# A minibinder at the sheet edge of a thioesterase domain

The starting design was a 66-residue minibinder, modelled with its third strand paired against a strand of its target, a thioesterase domain-containing protein. None of these binders was made or assayed; all structures and outcomes are predictions.

Target: MAEPHAGVWLDDKTHQLSVRVYYEDTDFTGVVYYANYLKFLERGRTDALRCAGVSHAEILKLDPPLGFAVRKINLDYLKPARIDDALTIETRFVAAKGARLVIRQRVICAAEVLVTADVEAACIDIEGRPRRLPKTMLDQVQRYVTD

Starting design: GLRFSHEVERKDGNLIIRVYLEDDNGEKVSIVLEFSPELLEDYGGKETLEQMVEEAKKFLKALFLG

Here is the predicted structure of the unmutated complex.
């Protein structure tokens, strides 16, 4: 059975996740509060990894337990999203090596790019130390790396 | 332990807020927010620059440290 809220990897190694803007995402003027784009982008990254075969819940069960932490994120806020907008969160893996994952993302509405993000994430243990993903999981992520 | 720093720049009408956090191990994590003039029109009247910097610090803390 298909997982609820699952995005999809396209043939060109782009992952897409659909997000609808609700009142909770906006300020009193109906414009998405700029901080909430970080939540949309995080959902996109998490779903892209899950669809590639790397779920946060599963890697938390490893020995040692592993997770991903964002080390650097650069956001360009170009145009606003508003209440009821249907957004596409686009995620592309640029590089995956050892503990490091480099990701580019876009938030798109009606063919317009609203926000772009460059993300550097690291696989870490509970003490925050960088750890390599198991080889099989790294291979799964590598299948989607565009360069 | 934790040390915040930030930089604010205006370039070509954009506002750029850079926030850095360094831990006890010398690890440095960062967030950079760049706002177009169109976005600034929506936000600039609602928040001061100081408020935007503090919000960026909150995001960095929440994203990287829990």
């Amino acid at each position: 059975m298909a997982e609820p809220h699952a995005g999809v990897w396209l043939d060109d190694k782009t992952h897409q996740l659909s997000v609808r803007v609700y009142y909770e995402d906006t300020d009193f003027t109906g414009v998405v509060y700029y901080a909430n784009y970080l939540k949309f982008l995080e959902r996109g990254r998490t779903d892209a990894l899950r669809c590639a075969g790397v779920s946060h819940a599963e890697i938390l069960k490893l020995d040692p337990p592993l997770g991903f932490a964002v080390r650097k994120i650069n956001l360009d806020y170009l145009k606003p999203a508003r209440i009821d907008d249907a957004l596409t969160i686009e995620t592309r893996f640029v590089a995956a090596k050892g503990a490091r994952l480099v990701i580019r993302q876009r938030v798109i509405c009606a063919a317009e790019v609203l926000v772009t993000a460059d993300v550097e994430a690291a696989c870490i243990d509970i003490e925050g130390r960088p750890r390599r993903l198991p080889k099989t999981m790294l291979d799964q992520v590598q299948r989607y790396v565009t360069d | 332990g934790l040390r915040f720093s930030h930089e604010v720049e205006r370039k070509d009408g954009n506002l750029i807020i850079r926030v850095y956090l360094e831990d006890d191990n010398g690890e440095k994590v960062s967030i950079v927010l760049e706002f177009s003039p169109e976005l600034l029109e929506d936000y600039g009247g609602k928040e001061t620059l100081e408020q935007m910097v503090e919000e960026a610090k909150k995001f960095l803390k929440a994203l990287f440290l829990g």

Binder residues 30, 32, 34 and 36 formed a ladder of backbone hydrogen bonds with target Arg71, Ile73, Leu75 and Tyr77. The binder's first helix lay against the target loop around Pro80, and its second against target Tyr33, Ala35 and Leu38. Each design below was built from and compared with the best so far, called the template.

## The Tyr33 and Tyr34 patch and its surroundings

The first edit, E55R, replaced a second-helix glutamate that rested on target Tyr33. Versus the template, the design was predicted to bind about equally well. Arginine added a hydrogen bond to Tyr33 and contact with target Tyr34, to no evident benefit, and was not kept.

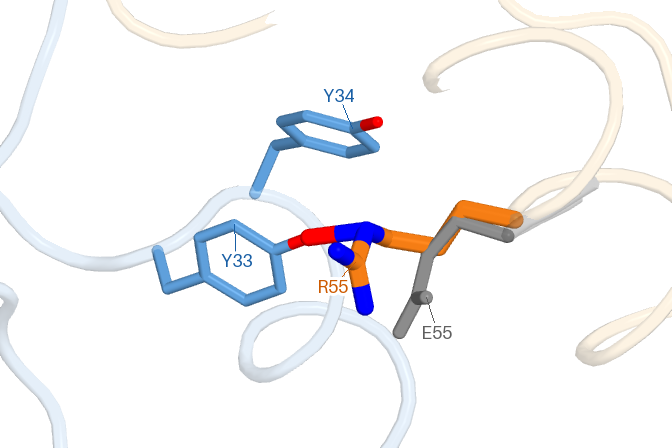
E55R beside target Tyr33 and Tyr34, with the old side chain gray, the new one orange and target residues blue. The close-ups each come from a single predicted structure, whose polar contacts are dashed; the text counts only contacts that most of the models share.

S36L and E55F came together. Binder Ser36 hydrogen-bonded to the backbone of target Tyr77 and Leu78, while Glu55 touched target Tyr33. With both edits, the complex was expected to be less stable. Phenylalanine spread across target Tyr33, Tyr34 and Ala35, but leucine kept only the packing against Leu78. Losing serine's hydrogen bonds may have loosened the end of the ladder, though neither edit was isolated.

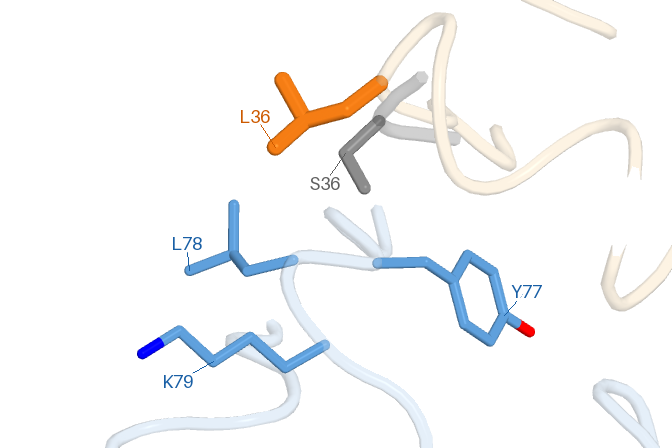
S36L beside target Tyr77, Leu78 and Lys79.

F59Y added a hydroxyl to a second-helix ring that touched target Ala35 and Leu38. Compared with the template, predicted binding was roughly equivalent. Tyrosine retained only the Leu38 contact, and its hydroxyl found no target partner.

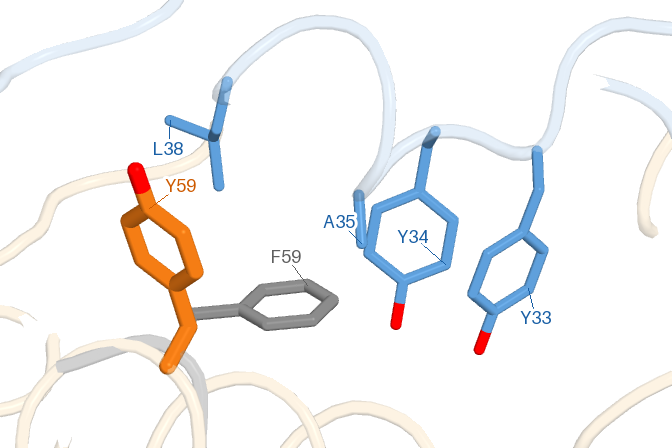
F59Y beside target Tyr33, Tyr34, Ala35 and Leu38.

E47D shortened a binder loop residue that hydrogen-bonded to target Tyr33 and Tyr34. The computed outcome for target engagement was essentially no change. Aspartate kept only the bond to Tyr33, suggesting that glutamate's longer reach was dispensable. The starting design remained the template.

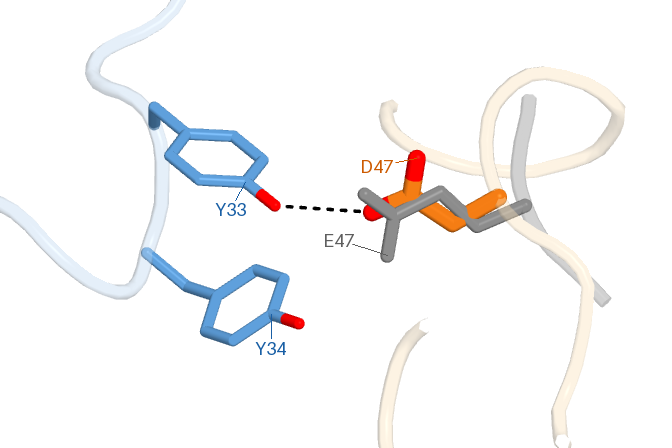
E47D beside target Tyr33 and Tyr34.

## The paired strands and flanking loops

E34N altered a binder strand residue that paired with target Leu75 and Tyr77 and held its negative charge near target Asp76. This design was predicted to bind better than the template. Asparagine preserved the backbone pairing and hydrogen-bonded to Asp76, probably turning a repulsion into an attraction. The edit was carried forward.

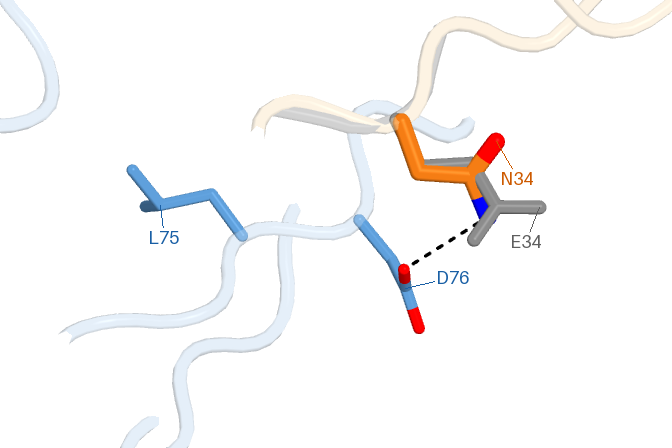
E34N beside target Leu75 and Asp76.

V29I and K46Q changed a strand valine lying against target Arg71 and a loop lysine that formed a salt bridge with target Asp27 and a hydrogen bond with Thr29. The complex was expected to be about as stable as before. Isoleucine still met Arg71, whereas glutamine only grazed target Asp27 and Phe28, so the lysine's bonds may have been worth little. Neither edit was kept.

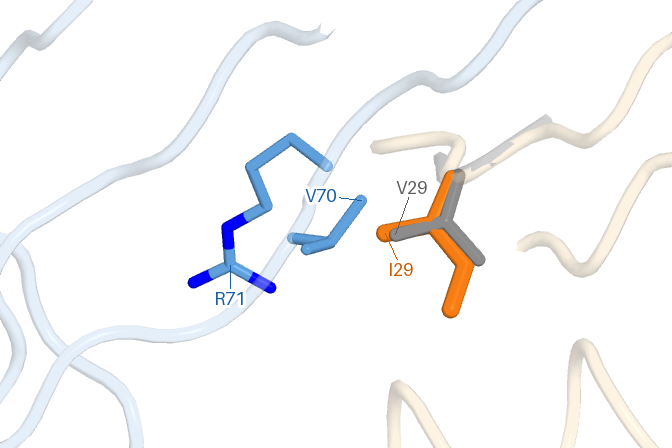
V29I beside target Val70 and Arg71.

D42A trimmed a first-helix aspartate that touched target Val31 and Pro80 and formed a salt bridge with Arg82. Against the template, predicted binding came out better. Alanine kept only the Pro80 contact, while binder Glu38 reached target Lys79 and binder Tyr43 regained target Val31. These contacts do not clearly explain the gain; alanine's preference for helices may have contributed. D42A joined the template.

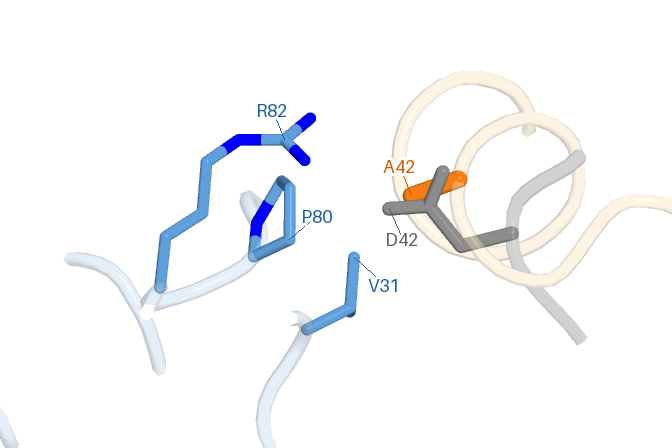
D42A beside target Val31, Pro80 and Arg82.

F35P and L39I changed a strand phenylalanine touching target Tyr34 and Tyr77 and a first-helix leucine touching target Tyr77, Lys79 and Pro80. The modelled outcome was a large loss of engagement. Isoleucine kept leucine's partners, but proline scarcely reached Tyr77, and binder Glu47 lost its hydrogen bonds to target Tyr33 and Tyr34. Proline, which lacks both an aromatic ring and a backbone NH, is the likelier cause, although it was not tried alone.

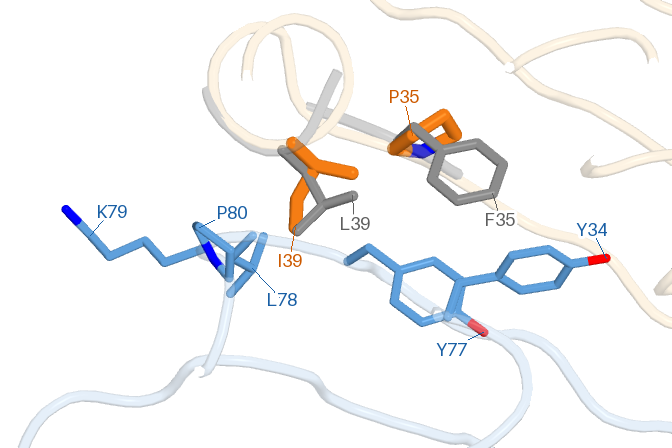
L39I and F35P beside target Tyr34, Tyr77, Leu78, Lys79 and Pro80.

S30W and N34Y both fell on the ladder, where binder Ser30 paired with target Arg71 and Ile73, and Asn34 bonded through its side chain to target Asp76. With these edits, a less stable complex was predicted. The backbone pairing survived, and tryptophan gained contact with target Lys72 and a hydrogen bond to Asn74, but the bond to Asp76 disappeared. That loss or the added bulk could have been responsible.

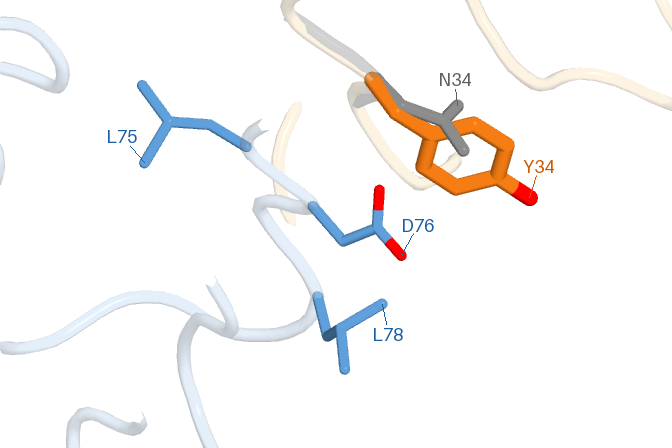
N34Y beside target Leu75, Asp76 and Leu78.

## The helices and the aromatic surface

Y43V replaced a first-helix tyrosine that lay against target Val31, Tyr33 and Tyr34 and hydrogen-bonded to the target backbone. Versus the template, the design was predicted to bind about as well. Valine merely brushed Val31, so tyrosine's extensive contacts apparently gave little net benefit. The template stayed unchanged.

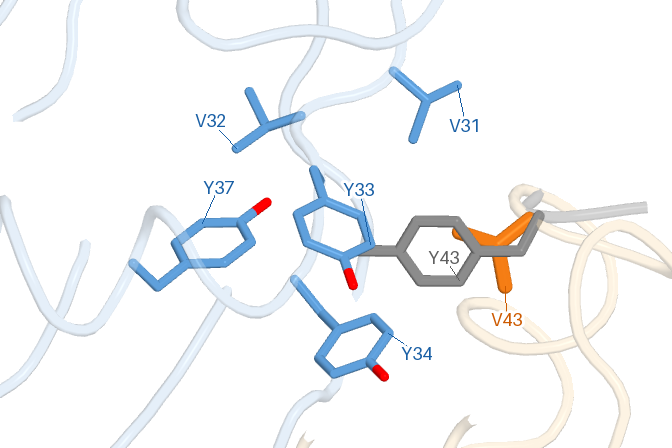
Y43V beside target Val31, Val32, Tyr33 and Tyr34.

The next design combined Y43V with F35V, also removing the binder ring that met target Tyr34 and Tyr77. This complex was expected to be less stable. Binder Val35 touched only Tyr77, Val43 had no lasting target partner, and Glu47 lost its hydrogen bonds to the target. Since Y43V alone was neutral, the comparison implicates F35V, at least when Tyr43 is absent.

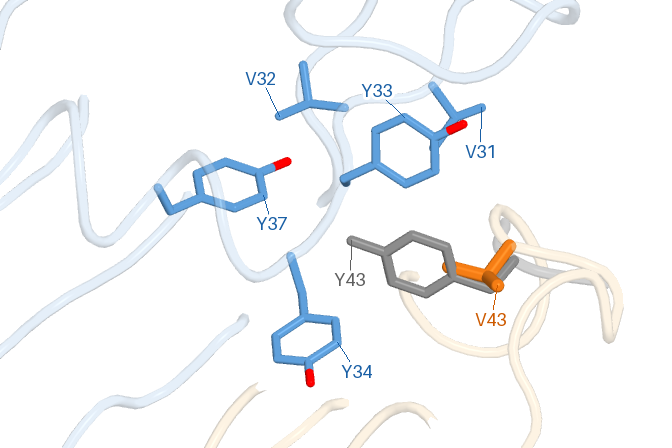
Y43V beside target Val31, Tyr33, Tyr34 and Tyr37.

L39M substituted the binder leucine lying against target Tyr77, Lys79 and Pro80. Set against the template, computed binding was about equivalent. Methionine touched the same residues, suggesting some latitude in hydrophobic shape here. Leucine was retained.

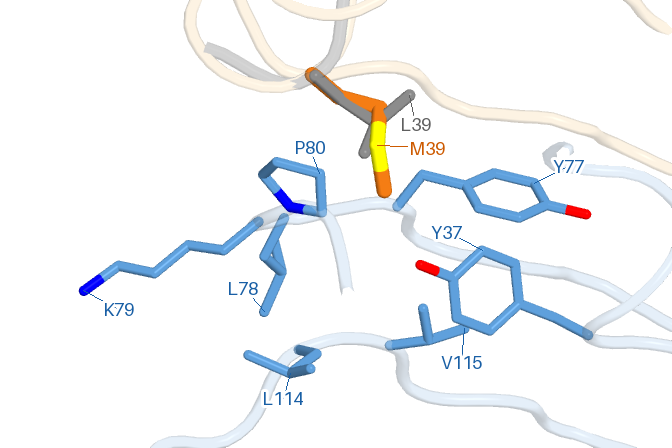
L39M beside target Tyr77, Leu78, Lys79 and Pro80.

V29G and E55R removed the strand side chain resting on target Arg71 and again replaced the glutamate on target Tyr33. The predicted outcome was a large improvement in engagement. Glycine hardly touched Arg71, and arginine repeated its earlier contacts. Elsewhere, binder Leu63 and Phe64 gained backbone hydrogen bonds with target Val70, and binder Glu27 reached target Pro130. E55R had been neutral on the starting design, so removing valine may have let the second helix settle closer, although V29G was never tried alone. Both edits were carried forward.

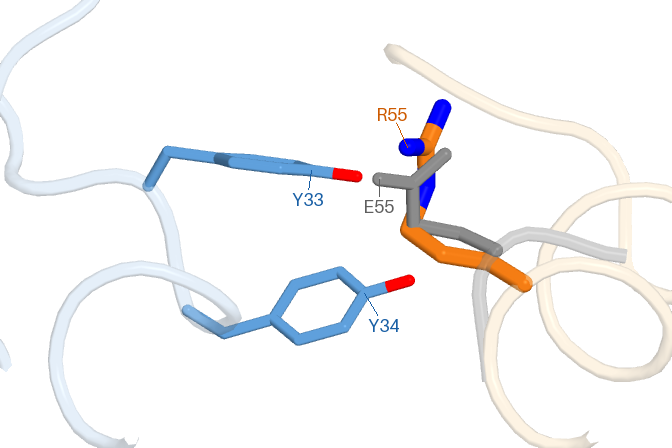
E55R beside target Tyr33 and Tyr34.

Y43M and F59M replaced a ring in each helix. Binder Tyr43 now touched target Tyr33 and Tyr34, and Phe59 touched target Ala35 and Leu38. The design was predicted to bind better than the template. Both methionines met target Tyr34, as did binder Leu33 and Glu47, and Met59 kept phenylalanine's partners. Flexible side chains plausibly allowed a closer fit around that ring, though the credit belongs to the pair. Both entered the template.

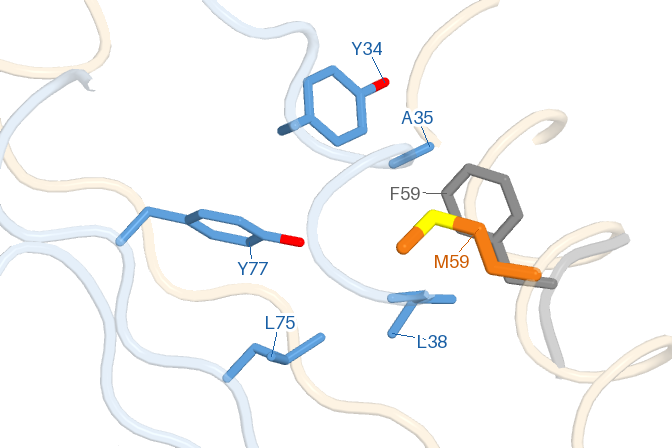
F59M beside target Tyr34, Ala35 and Leu38.

## From Tyr77 to Pro80

E38L replaced a first-helix glutamate that touched target Pro80 and formed a salt bridge with Lys79. The complex was expected to remain about as stable. Leucine lay against both residues without the bridge, which may have added little in competition with water. The edit was not kept.

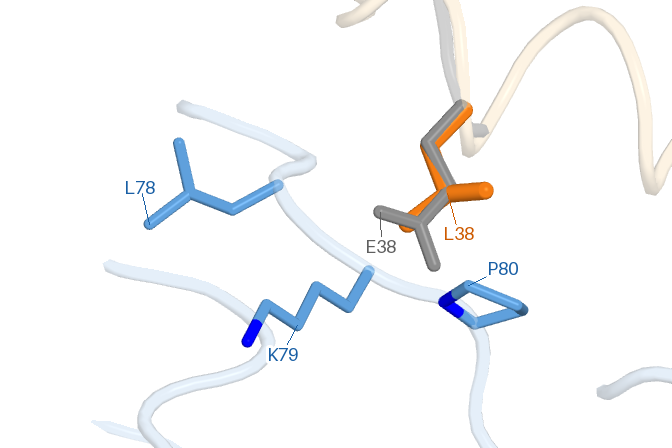
E38L beside target Leu78, Lys79 and Pro80.

L33Q and F35V changed the binder strand's hydrophobic face, where both residues touched target Tyr34 and Tyr77, and the leucine also met target Leu75. Relative to the template, predicted binding was worse. Glutamine hydrogen-bonded to Tyr77 and valine only skimmed it, while neither reached Tyr34. The new polar bond probably could not repay the lost packing.

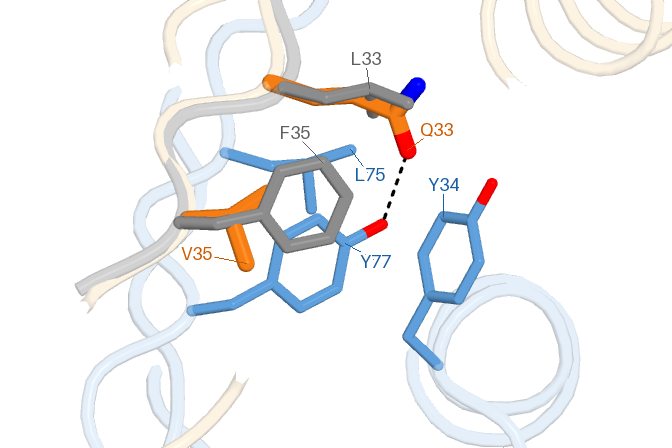
L33Q and F35V beside target Tyr34, Leu75 and Tyr77.

## The whole interface

The best design carried V29G, E34N, D42A, Y43M, E55R and F59M. Its interface was modelled with confidence, and it was predicted to bind far better than the start.

Final design: GLRFSHEVERKDGNLIIRVYLEDDNGEKGSIVLNFSPELLEAMGGKETLEQMVERAKKMLKALFLG

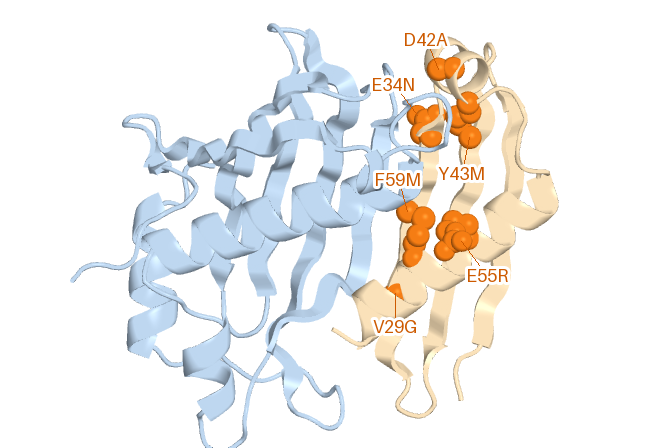
The final complex, with the target pale blue, the binder pale orange and side chains that differ from the start as orange spheres.

The predictions favor a binder that pairs positions 30, 32, 34 and 36 with the target strand from Arg71 to Tyr77. Serine suits binder position 36, and position 34 prefers a compact, neutral hydrogen-bond donor opposite target Asp76. Beside this ladder, they favor hydrophobic packing on target Tyr34 and Tyr77, supplied by binder Leu33 and Phe35, leucine or methionine at 39, and the methionine pair at 43 and 59. Small residues are favored at binder position 42 and, together with Arg55, at 29, where glycine accompanied new backbone bonds between the second helix and target Val70.

The predictions argue against a negative charge facing target Asp76 and against proline or valine at binder position 35. Paired edits also caution against bulky replacements along the ladder and a polar residue at 33. Salt bridges to the target's loops deserve less priority, since designs that gave one up were predicted to bind about as well or better.